The site to be covered here mixes two kinds of chemistry: a patch of aromatic and aliphatic side chains that invites hydrophobic packing, and a neighbouring stretch of acidic and polar groups that are costly to bury without partners. The target is immunity protein 26 of a polymorphic toxin system from Flavobacteriaceae, possibly just one domain of it, and the binder is a 76-residue minibinder that faces it with two helices. All structures and outcomes below come from a prediction model, so real binding may differ.

Target sequence: MKSPLNIEIIENNGGGHNDLLFEIPKLIGQQKFDTYYFALAIEPKHGIAEIKNAVARLIDSWNKKQAELKNGQVIYLPIDFSDQYTGCLRVEKKNDLTLSYGFSRREGWRGDPMNPVDYFESITDFNSINEKSITVNQLEFEKCLTEIIEKLKSK

Starting binder: MSESDRKIKEMMEDLVADKAEEVDEILKTGNVDKMEDQKHRVEKLLSVKDLHPDIDFSDLEAKLEYLKKEIEEALQ

Predicted complex (target, then binder):
């Protein structure tokens, strides 16, 4: 397996509603999320380049936070923002990272996707999609996130 | 069905029911801008349909089509 996580943004020409393709091959199949809440956070300019940079900033904050993890700690990395829920990656560190994906009823409009601090440690109602999880090496995960950030910024 | 599966199913049933009620309320306004916004919100929830094969989305899908029709008529 080449990358534990894939993110791509496809321009959809709909007022900040672009497709955020999100995939963790060993955990969930490709999902098509909406960039709308990123667009709202960065108004008035929310063209495709600005939205890609906003997502890159979110992923950069993920990477900084996961690098701080100590054994036994858990964080929630938000990615799918909606008016009713937030889709999150749950990351638990033991020696490696254990990843699972699920939902919180925390509404996306109540947080700033560009400043996800309130999500990282304070999600109390996470429900995993099925009971599936995967283990990834932390340095490999860090490299993966760095590559995603570079890809989003290079276009 | 595991406890996690039950909790996610109950959550999604609540979200679907809430969204369907919102559509009904927005339709009463007759406001095309609000209806277009609601269309996007319904589409957003339906975007996770494939993750939840045990959830019945058919009523919400029907409401989406009705909402699209009302938007189209309002713009003519």
């Amino acid at each position: 397996m080449k990358s534990p996580l894939n993110i791509e943004i496809i321009e959809n020409n709909g007022g900040g509603h672009n497709d955020l393709l999100f995939e963790i091959p060993k955990l969930i199949g490709q999902q098509k999320f909406d960039t709308y809440y990123f667009a709202l956070a960065i108004e008035p300019k929310h063209g495709i380049a600005e939205i890609k940079n906003a997502v890159a900033r979110l992923i950069d904050s993920w990477n900084k936070k996961q690098a701080e993890l100590k054994n036994g700690q858990v964080i929630y990395l938000p990615i799918d923002f909606s008016d009713q829920y937030t889709g999150c990656l749950r990351v638990e560190k033991k020696n490696d990272l254990t990843l699972s994906y699920g939902f919180s009823r925390r509404e996306g409009w109540r947080g700033d996707p560009m400043n996800p601090v309130d999500y990282f440690e304070s999600i109390t109602d996470f429900n995993s999609i099925n009971e599936k999880s995967i283990t990834v090496n932390q340095l490999e995960f860090e490299k993966c996130l760095t590559e995603i950030i570079e890809k989003l910024k290079s276009k | 069905m595991s406890e996690s599966d039950r909790k996610i199913k109950e959550m999604m049933e609540d979200l679907v029911a809430d969204k369907a009620e919102e559509v009904d309320e927005i339709l009463k306004t007759g406001n095309v801008d609000k209806m277009e916004d609601q269309k996007h919100r319904v589409e957003k929830l339906l975007s996770v349909k494939d993750l939840h094969p045990d959830i019945d989305f058919s009523d919400l899908e029907a409401k989406l089509e009705y909402l699209k029709k009302e938007i189209e008529e309002a713009l003519q």

Substitutions are always in the binder, and each round is compared with the parent, the best design up to that point.

Round 1 changes valine 23 to isoleucine, at a position in the first helix with no consistent target contact. The variant ranks worse. Ile23 makes no steady contact either, but binder Leu15 loses its backbone hydrogen bond to target Gln84, while binder Ile8 picks up target Ile129. The extra methyl group may shift the helix, though the contacts give no direct explanation.

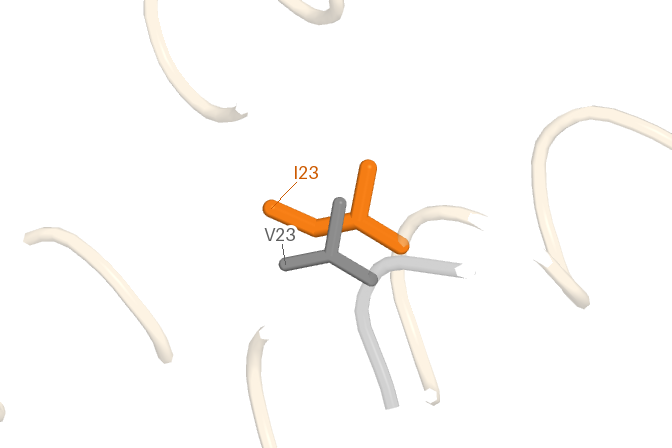
Valine 23 to isoleucine, with the old side chain gray and the new one orange; target residues, blue in these close-ups, are too distant to be drawn here. These views use one predicted model apiece and draw its polar contacts as dashes; the text goes by what most predictions agree on, which may be fewer bonds.

Round 2 takes aspartate 37 to phenylalanine in the second helix, where the aspartate only grazes target Tyr36. This is predicted to weaken binding greatly, and the model can no longer place the binder with confidence. Losing such a light contact hardly accounts for that, so the bulky ring may be a poor fit at this edge.

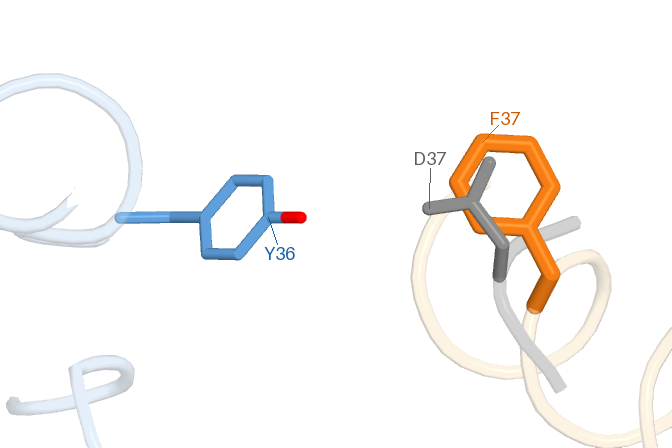
Aspartate 37 to phenylalanine, beside target Tyr36.

Round 3 tries lysine 19 to phenylalanine. This first-helix lysine forms a salt bridge with target Asp83 and lies against target Gln84. The variant scores far below the parent, with no reliable binding geometry. A phenyl ring cannot pair with a carboxylate, so Asp83 probably loses a useful partner.

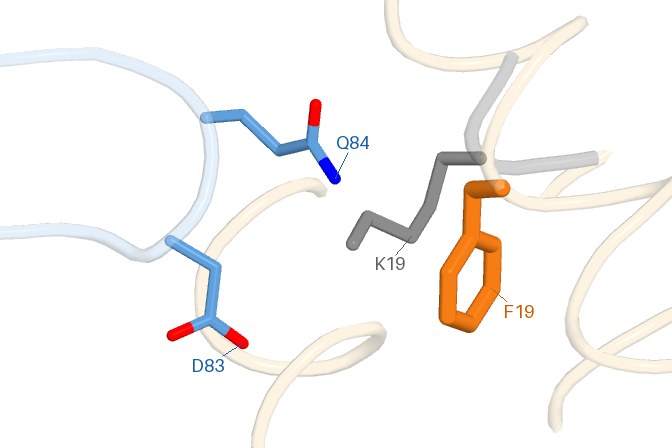
Lysine 19 to phenylalanine, with target Asp83 and Gln84.

Round 4 combines lysine 19 to aspartate, arginine 41 to phenylalanine and leucine 51 to methionine. Lys19 and the second helix's Arg41 both pair with target Asp83, while Leu51 rests on target Gln31, Phe103 and Ile129. Predicted binding is severely impaired and the placement is uncertain. Stripping both positive partners from Asp83 and adding an acid nearby is a plausible cause, although the substitutions cannot be separated.

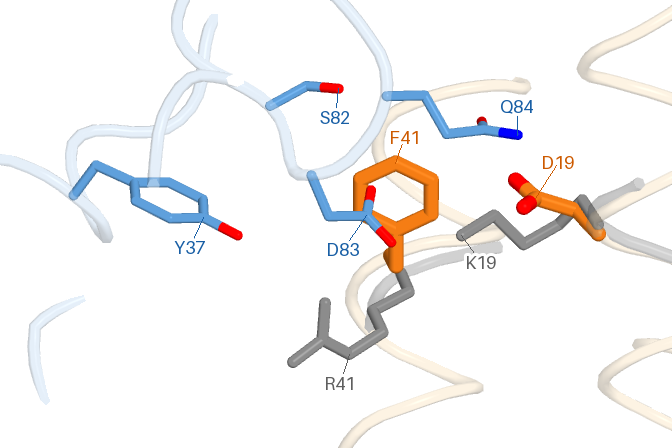
Arginine 41 to phenylalanine and lysine 19 to aspartate, overlaid on the parent's pose near target Tyr37, Ser82, Asp83 and Gln84.

In round 5 the substitutions are isoleucine 8 to asparagine, glutamate 22 to leucine and lysine 44 to phenylalanine. On the target, Ile8 contacts Phe103 and Asn127, and Glu22 sits near the like-charged Asp83. Lys44, in the second helix, pairs with target Asp80, hydrogen-bonds to Tyr85 and leans on Asp34 and Ser82. The combination ranks far worse and finds no convincing pose. Any relief of repulsion is presumably outweighed, perhaps because a ring cannot replace the lysine's polar network.

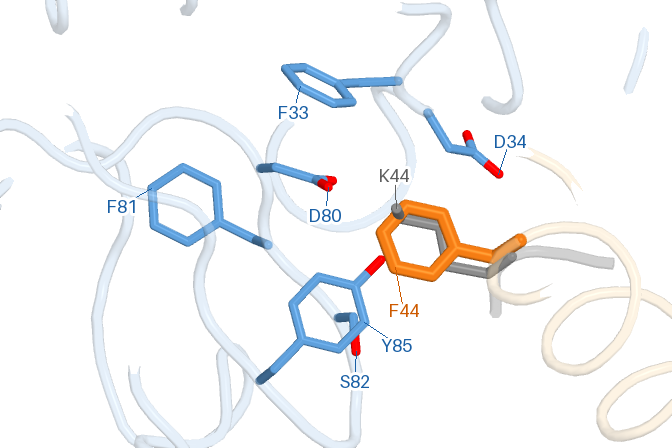
Lysine 44 to phenylalanine, overlaid on the parent's pose among target residues including Asp34, Asp80, Ser82 and Tyr85.

Round 6 brings aspartate 18 to alanine, lysine 19 to arginine and leucine 51 to glutamine. Asp18 just brushes target Gln84 and Arg105, while the other two hold the Asp83 salt bridge and the packing around target Phe103. The result is far below the parent, again without a trustworthy pose. Arginine keeps the charge, so its different shape or the polar glutamine on a hydrophobic patch could be responsible.

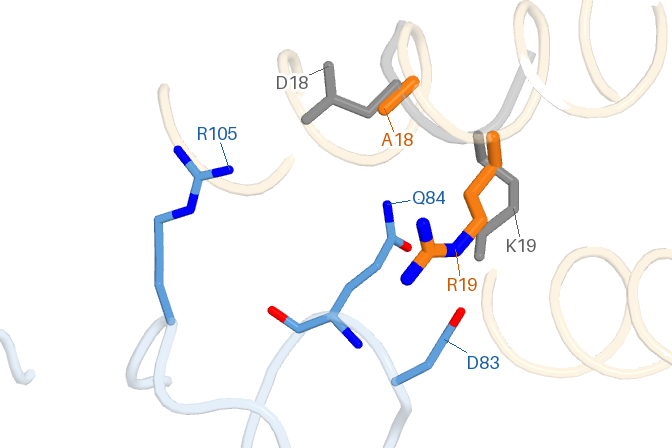
Lysine 19 to arginine and aspartate 18 to alanine, overlaid on the parent's pose with target Asp83, Gln84 and Arg105.

Round 7 changes aspartate 5 to glutamate, lysine 44 to serine and leucine 45 to valine. Asp5 lightly touches target Asn130, Leu45 skims target Gln84 and Tyr85, and Lys44 makes the polar network around target Asp80. The model predicts much weaker binding and cannot settle on a placement. Serine, short and uncharged, is the likeliest suspect, though valine also suits a helix less well than leucine.

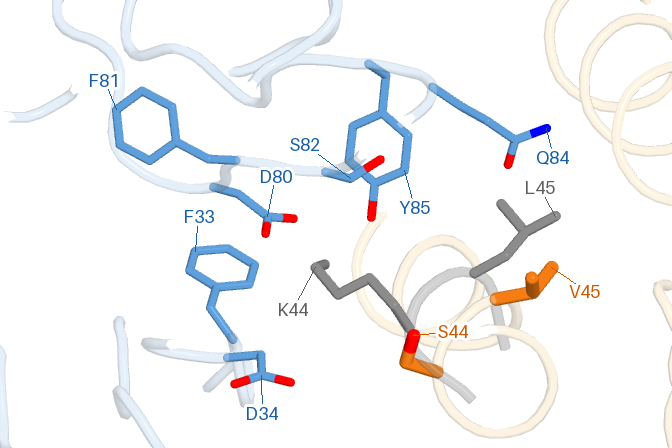
Lysine 44 to serine and leucine 45 to valine, overlaid on the parent's pose near target residues including Asp80, Gln84 and Tyr85.

Round 8 tests isoleucine 8 to arginine, at the first-helix position touching target Phe103 and Asn127. It is predicted to strengthen binding and becomes the parent. Arg8 keeps Phe103 and trades Asn127 for Ile129, while binder Ser4 loses its hydrogen bond to the backbone of target Ser128. No salt bridge appears, so arginine may be serving as a long packing side chain without isoleucine's branch near the backbone.

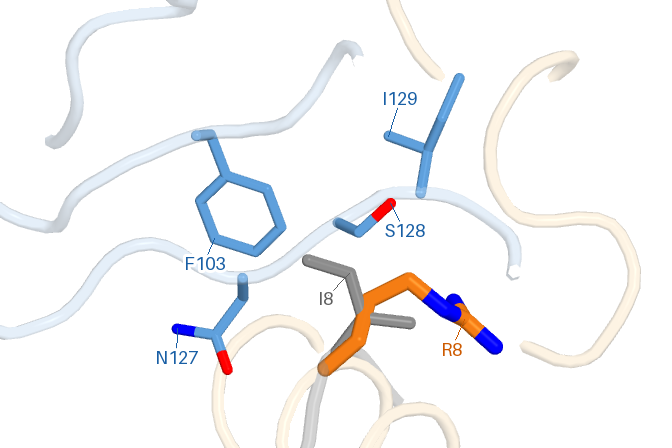
Isoleucine 8 to arginine, with target Phe103, Asn127, Ser128 and Ile129.

Round 9 groups serine 4 to leucine, aspartate 5 to glutamate and lysine 19 to arginine. In this parent Ser4 only skirts target Ser128 and Glu131, Asp5 lies near Glu131's negative charge, and Lys19 still pairs with target Asp83. The variant ranks far worse, with its position unresolved. Arg19 has now appeared in two heavy losses, but never alone, and a longer acid near Glu131 or a leucine against this polar loop could also contribute.

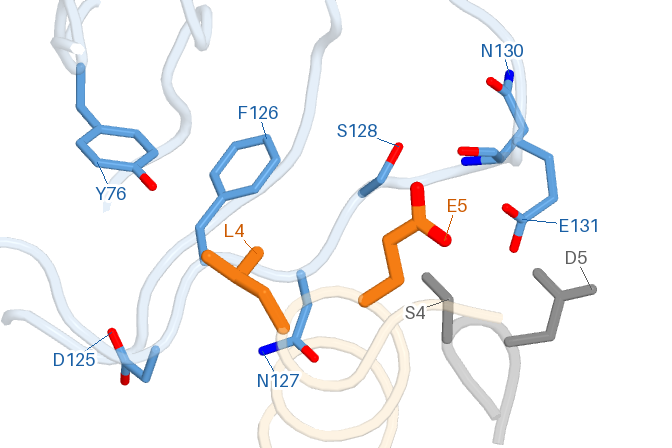
Serine 4 to leucine and aspartate 5 to glutamate, overlaid on the parent's pose near target residues including Ser128, Asn130 and Glu131.

Round 10 switches glutamate 22 to lysine, reversing a first-helix charge that sits close to target Asp83. Binding is predicted to weaken sharply, and no dependable pose emerges. The interface contacts do not explain this. One possibility is that the glutamate helps organize the binder's own nearby positive side chains.

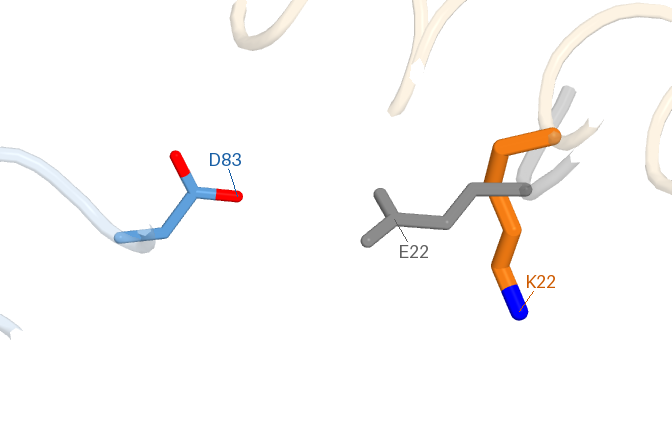
Glutamate 22 to lysine, near target Asp83.

Round 11 is leucine 15 to asparagine. The leucine, midway along the first helix, packs against target Gln84 and Tyr85 and has a backbone hydrogen bond with Gln84. This scores far below the parent and leaves the docking uncertain. A smaller polar side chain probably gives up packing on Tyr85 that this parent relies on.

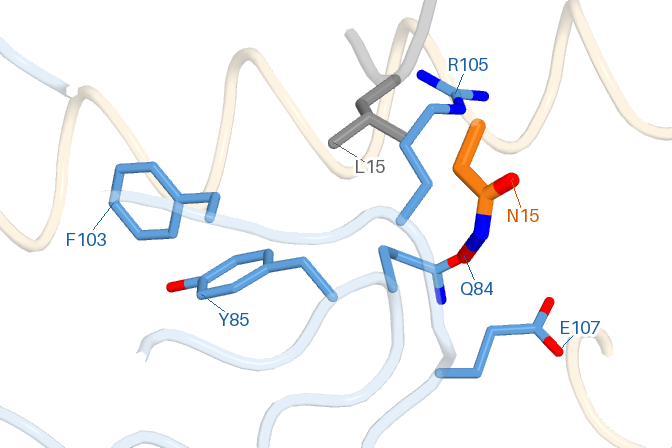
Leucine 15 to asparagine, with target residues including Gln84, Tyr85 and Phe103.

Round 12 makes arginine 8 to leucine, leucine 15 to asparagine and histidine 52 to phenylalanine. On the target, Arg8 touches Phe103 and Ile129, Leu15 touches Gln84 and Tyr85, and His52, in the loop after the second helix, touches Phe103. The set is predicted to improve binding and is carried forward.

Leu8 now contacts target Phe103, Asn127 and Ile129, and Phe52 contacts Phe103 and Ile129. Asn15 keeps its Gln84 interactions but leaves Tyr85. Binder Ser4 and Lys7 regain contact with the target's Ser128 and Asn127, while binder Asp18 loses a salt bridge to target Arg105. Better hydrophobic packing may be what lets the design carry an asparagine that was so costly alone, though neither accompanying substitution can be credited individually.

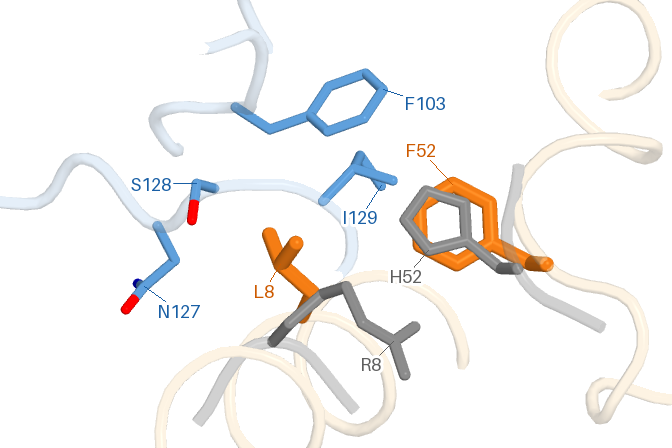
Arginine 8 to leucine and histidine 52 to phenylalanine, with target Phe103, Asn127, Ser128 and Ile129.

Round 13 introduces aspartate 18 to leucine, aspartate 37 to phenylalanine and arginine 41 to histidine. Asp18 grazes target Gln84, Asp37 has no stable contact in this parent, and Arg41 pairs with target Asp83. The variant ranks much worse. Leu18 stays peripheral, Phe37 reaches target Trp109, and His41 hydrogen-bonds to target Tyr37 and touches Asp83 without a salt bridge. Binder Ser2 also loses its hydrogen bond to target Glu131. The new aromatic contacts apparently do not repay these losses, and Phe37 was already unfavorable alone.

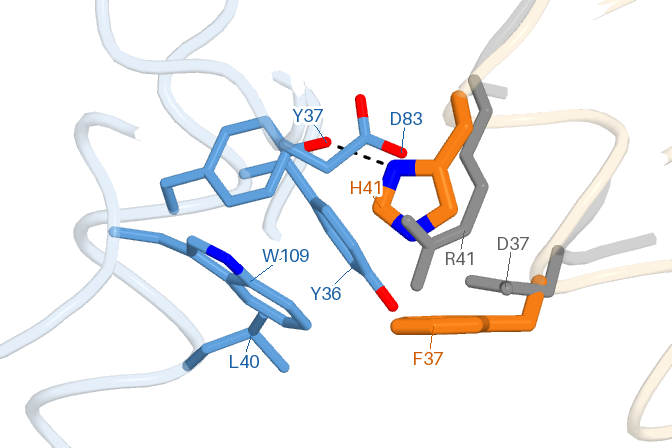
Arginine 41 to histidine and aspartate 37 to phenylalanine, with target residues including Tyr37, Asp83 and Trp109.

Round 14 pairs glutamate 3 to glutamine with asparagine 15 to glycine and arginine 41 to lysine. Glu3 brushes target Glu131, Asn15 holds target Gln84, and Arg41 has its Asp83 salt bridge. A large loss of binding is predicted. Gln3 remains marginal, Gly15 loses the hydrogen bond and most contact with Gln84, and Lys41 touches Asp83 without pairing with it. Binder Asp18 and Leu45 gain contacts with target Arg105 and Tyr85, respectively, but these seem not to compensate for the looser hold on the Asp83–Gln84 loop.

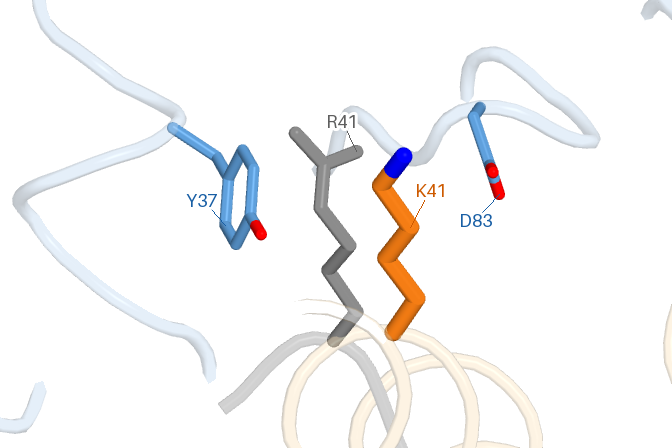
Arginine 41 to lysine, with target Tyr37 and Asp83.

Round 15 changes methionine 12 to phenylalanine, aspartate 14 to glutamate and aspartate 50 to asparagine. In the first helix, Met12 lies on target Tyr85 and Asp14 pairs with target Arg105; Asp50, in the second, makes no lasting contact. This scores above the parent and replaces it. Phe12 spans target Tyr85 and Phe103, Glu14 keeps the salt bridge, and Asn50 stays clear of the target. Binder Met11 shifts from Phe103 to Tyr85, Leu51 adds target Ile28, and Ser2 loses its hydrogen bond to target Glu131. One ring linking two target aromatics is a plausible source of the gain, but it is not tested alone.

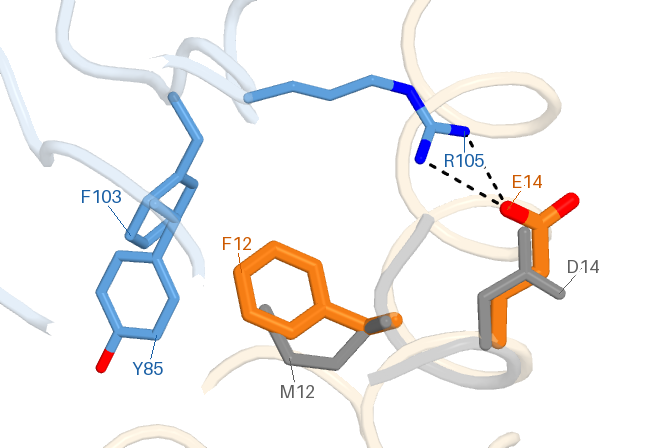
Methionine 12 to phenylalanine and aspartate 14 to glutamate, with target Tyr85, Phe103 and Arg105.

Round 16 takes asparagine 15 to glycine, at the residue that packs on target Gln84 and shares a backbone hydrogen bond with it. The substitution is predicted to impair binding. The hydrogen bond survives but the packing goes, and glycine may also loosen the helix.

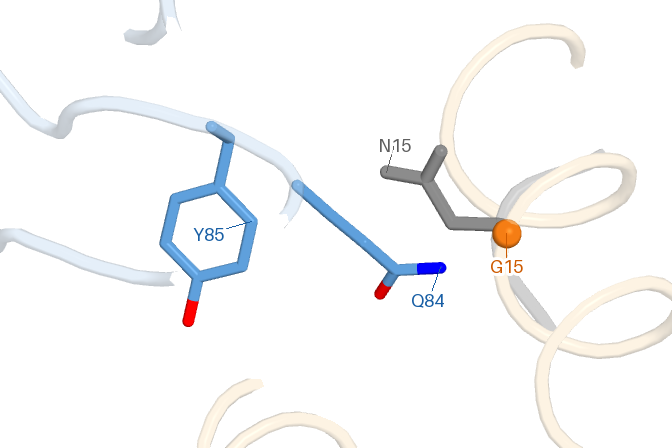
Asparagine 15 to glycine, with target Gln84 and Tyr85.

The best design overall is the one from round 15, which ranks far better than the start and has a confidently predicted interface. It carries Leu8, Phe12, Glu14, Asn15, Asn50 and Phe52.

Final binder: MSESDRKLKEMFEENVADKAEEVDEILKTGNVDKMEDQKHRVEKLLSVKNLFPDIDFSDLEAKLEYLKKEIEEALQ

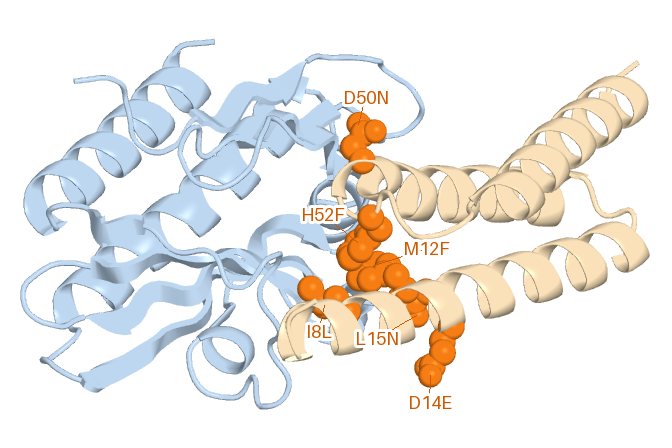
The final complex, with the target pale blue, the binder pale orange and side chains that differ from the start as orange spheres.

The predictions favor a hydrophobic cluster over target Phe103, Ile129 and Tyr85, supplied by binder Leu8, Met11, Phe12, Val48, Leu51 and Phe52. Beside it, they favor positive partners for the target's acids: Lys19 and Arg41 for Asp83, and Lys44 for Asp80. Every variant altering one of those three ranks far worse, even when the charge is kept, although only Lys19 is ever changed alone. The preferred designs also keep an acid at binder position 14 for target Arg105 and a side chain at 15 against target Gln84, with asparagine tolerated only alongside the other packing changes. The predictions argue against glycine at 15, phenylalanine at 19 or 37, isoleucine at 23 and lysine at 22, however attractive that charge reversal looks beside Asp83.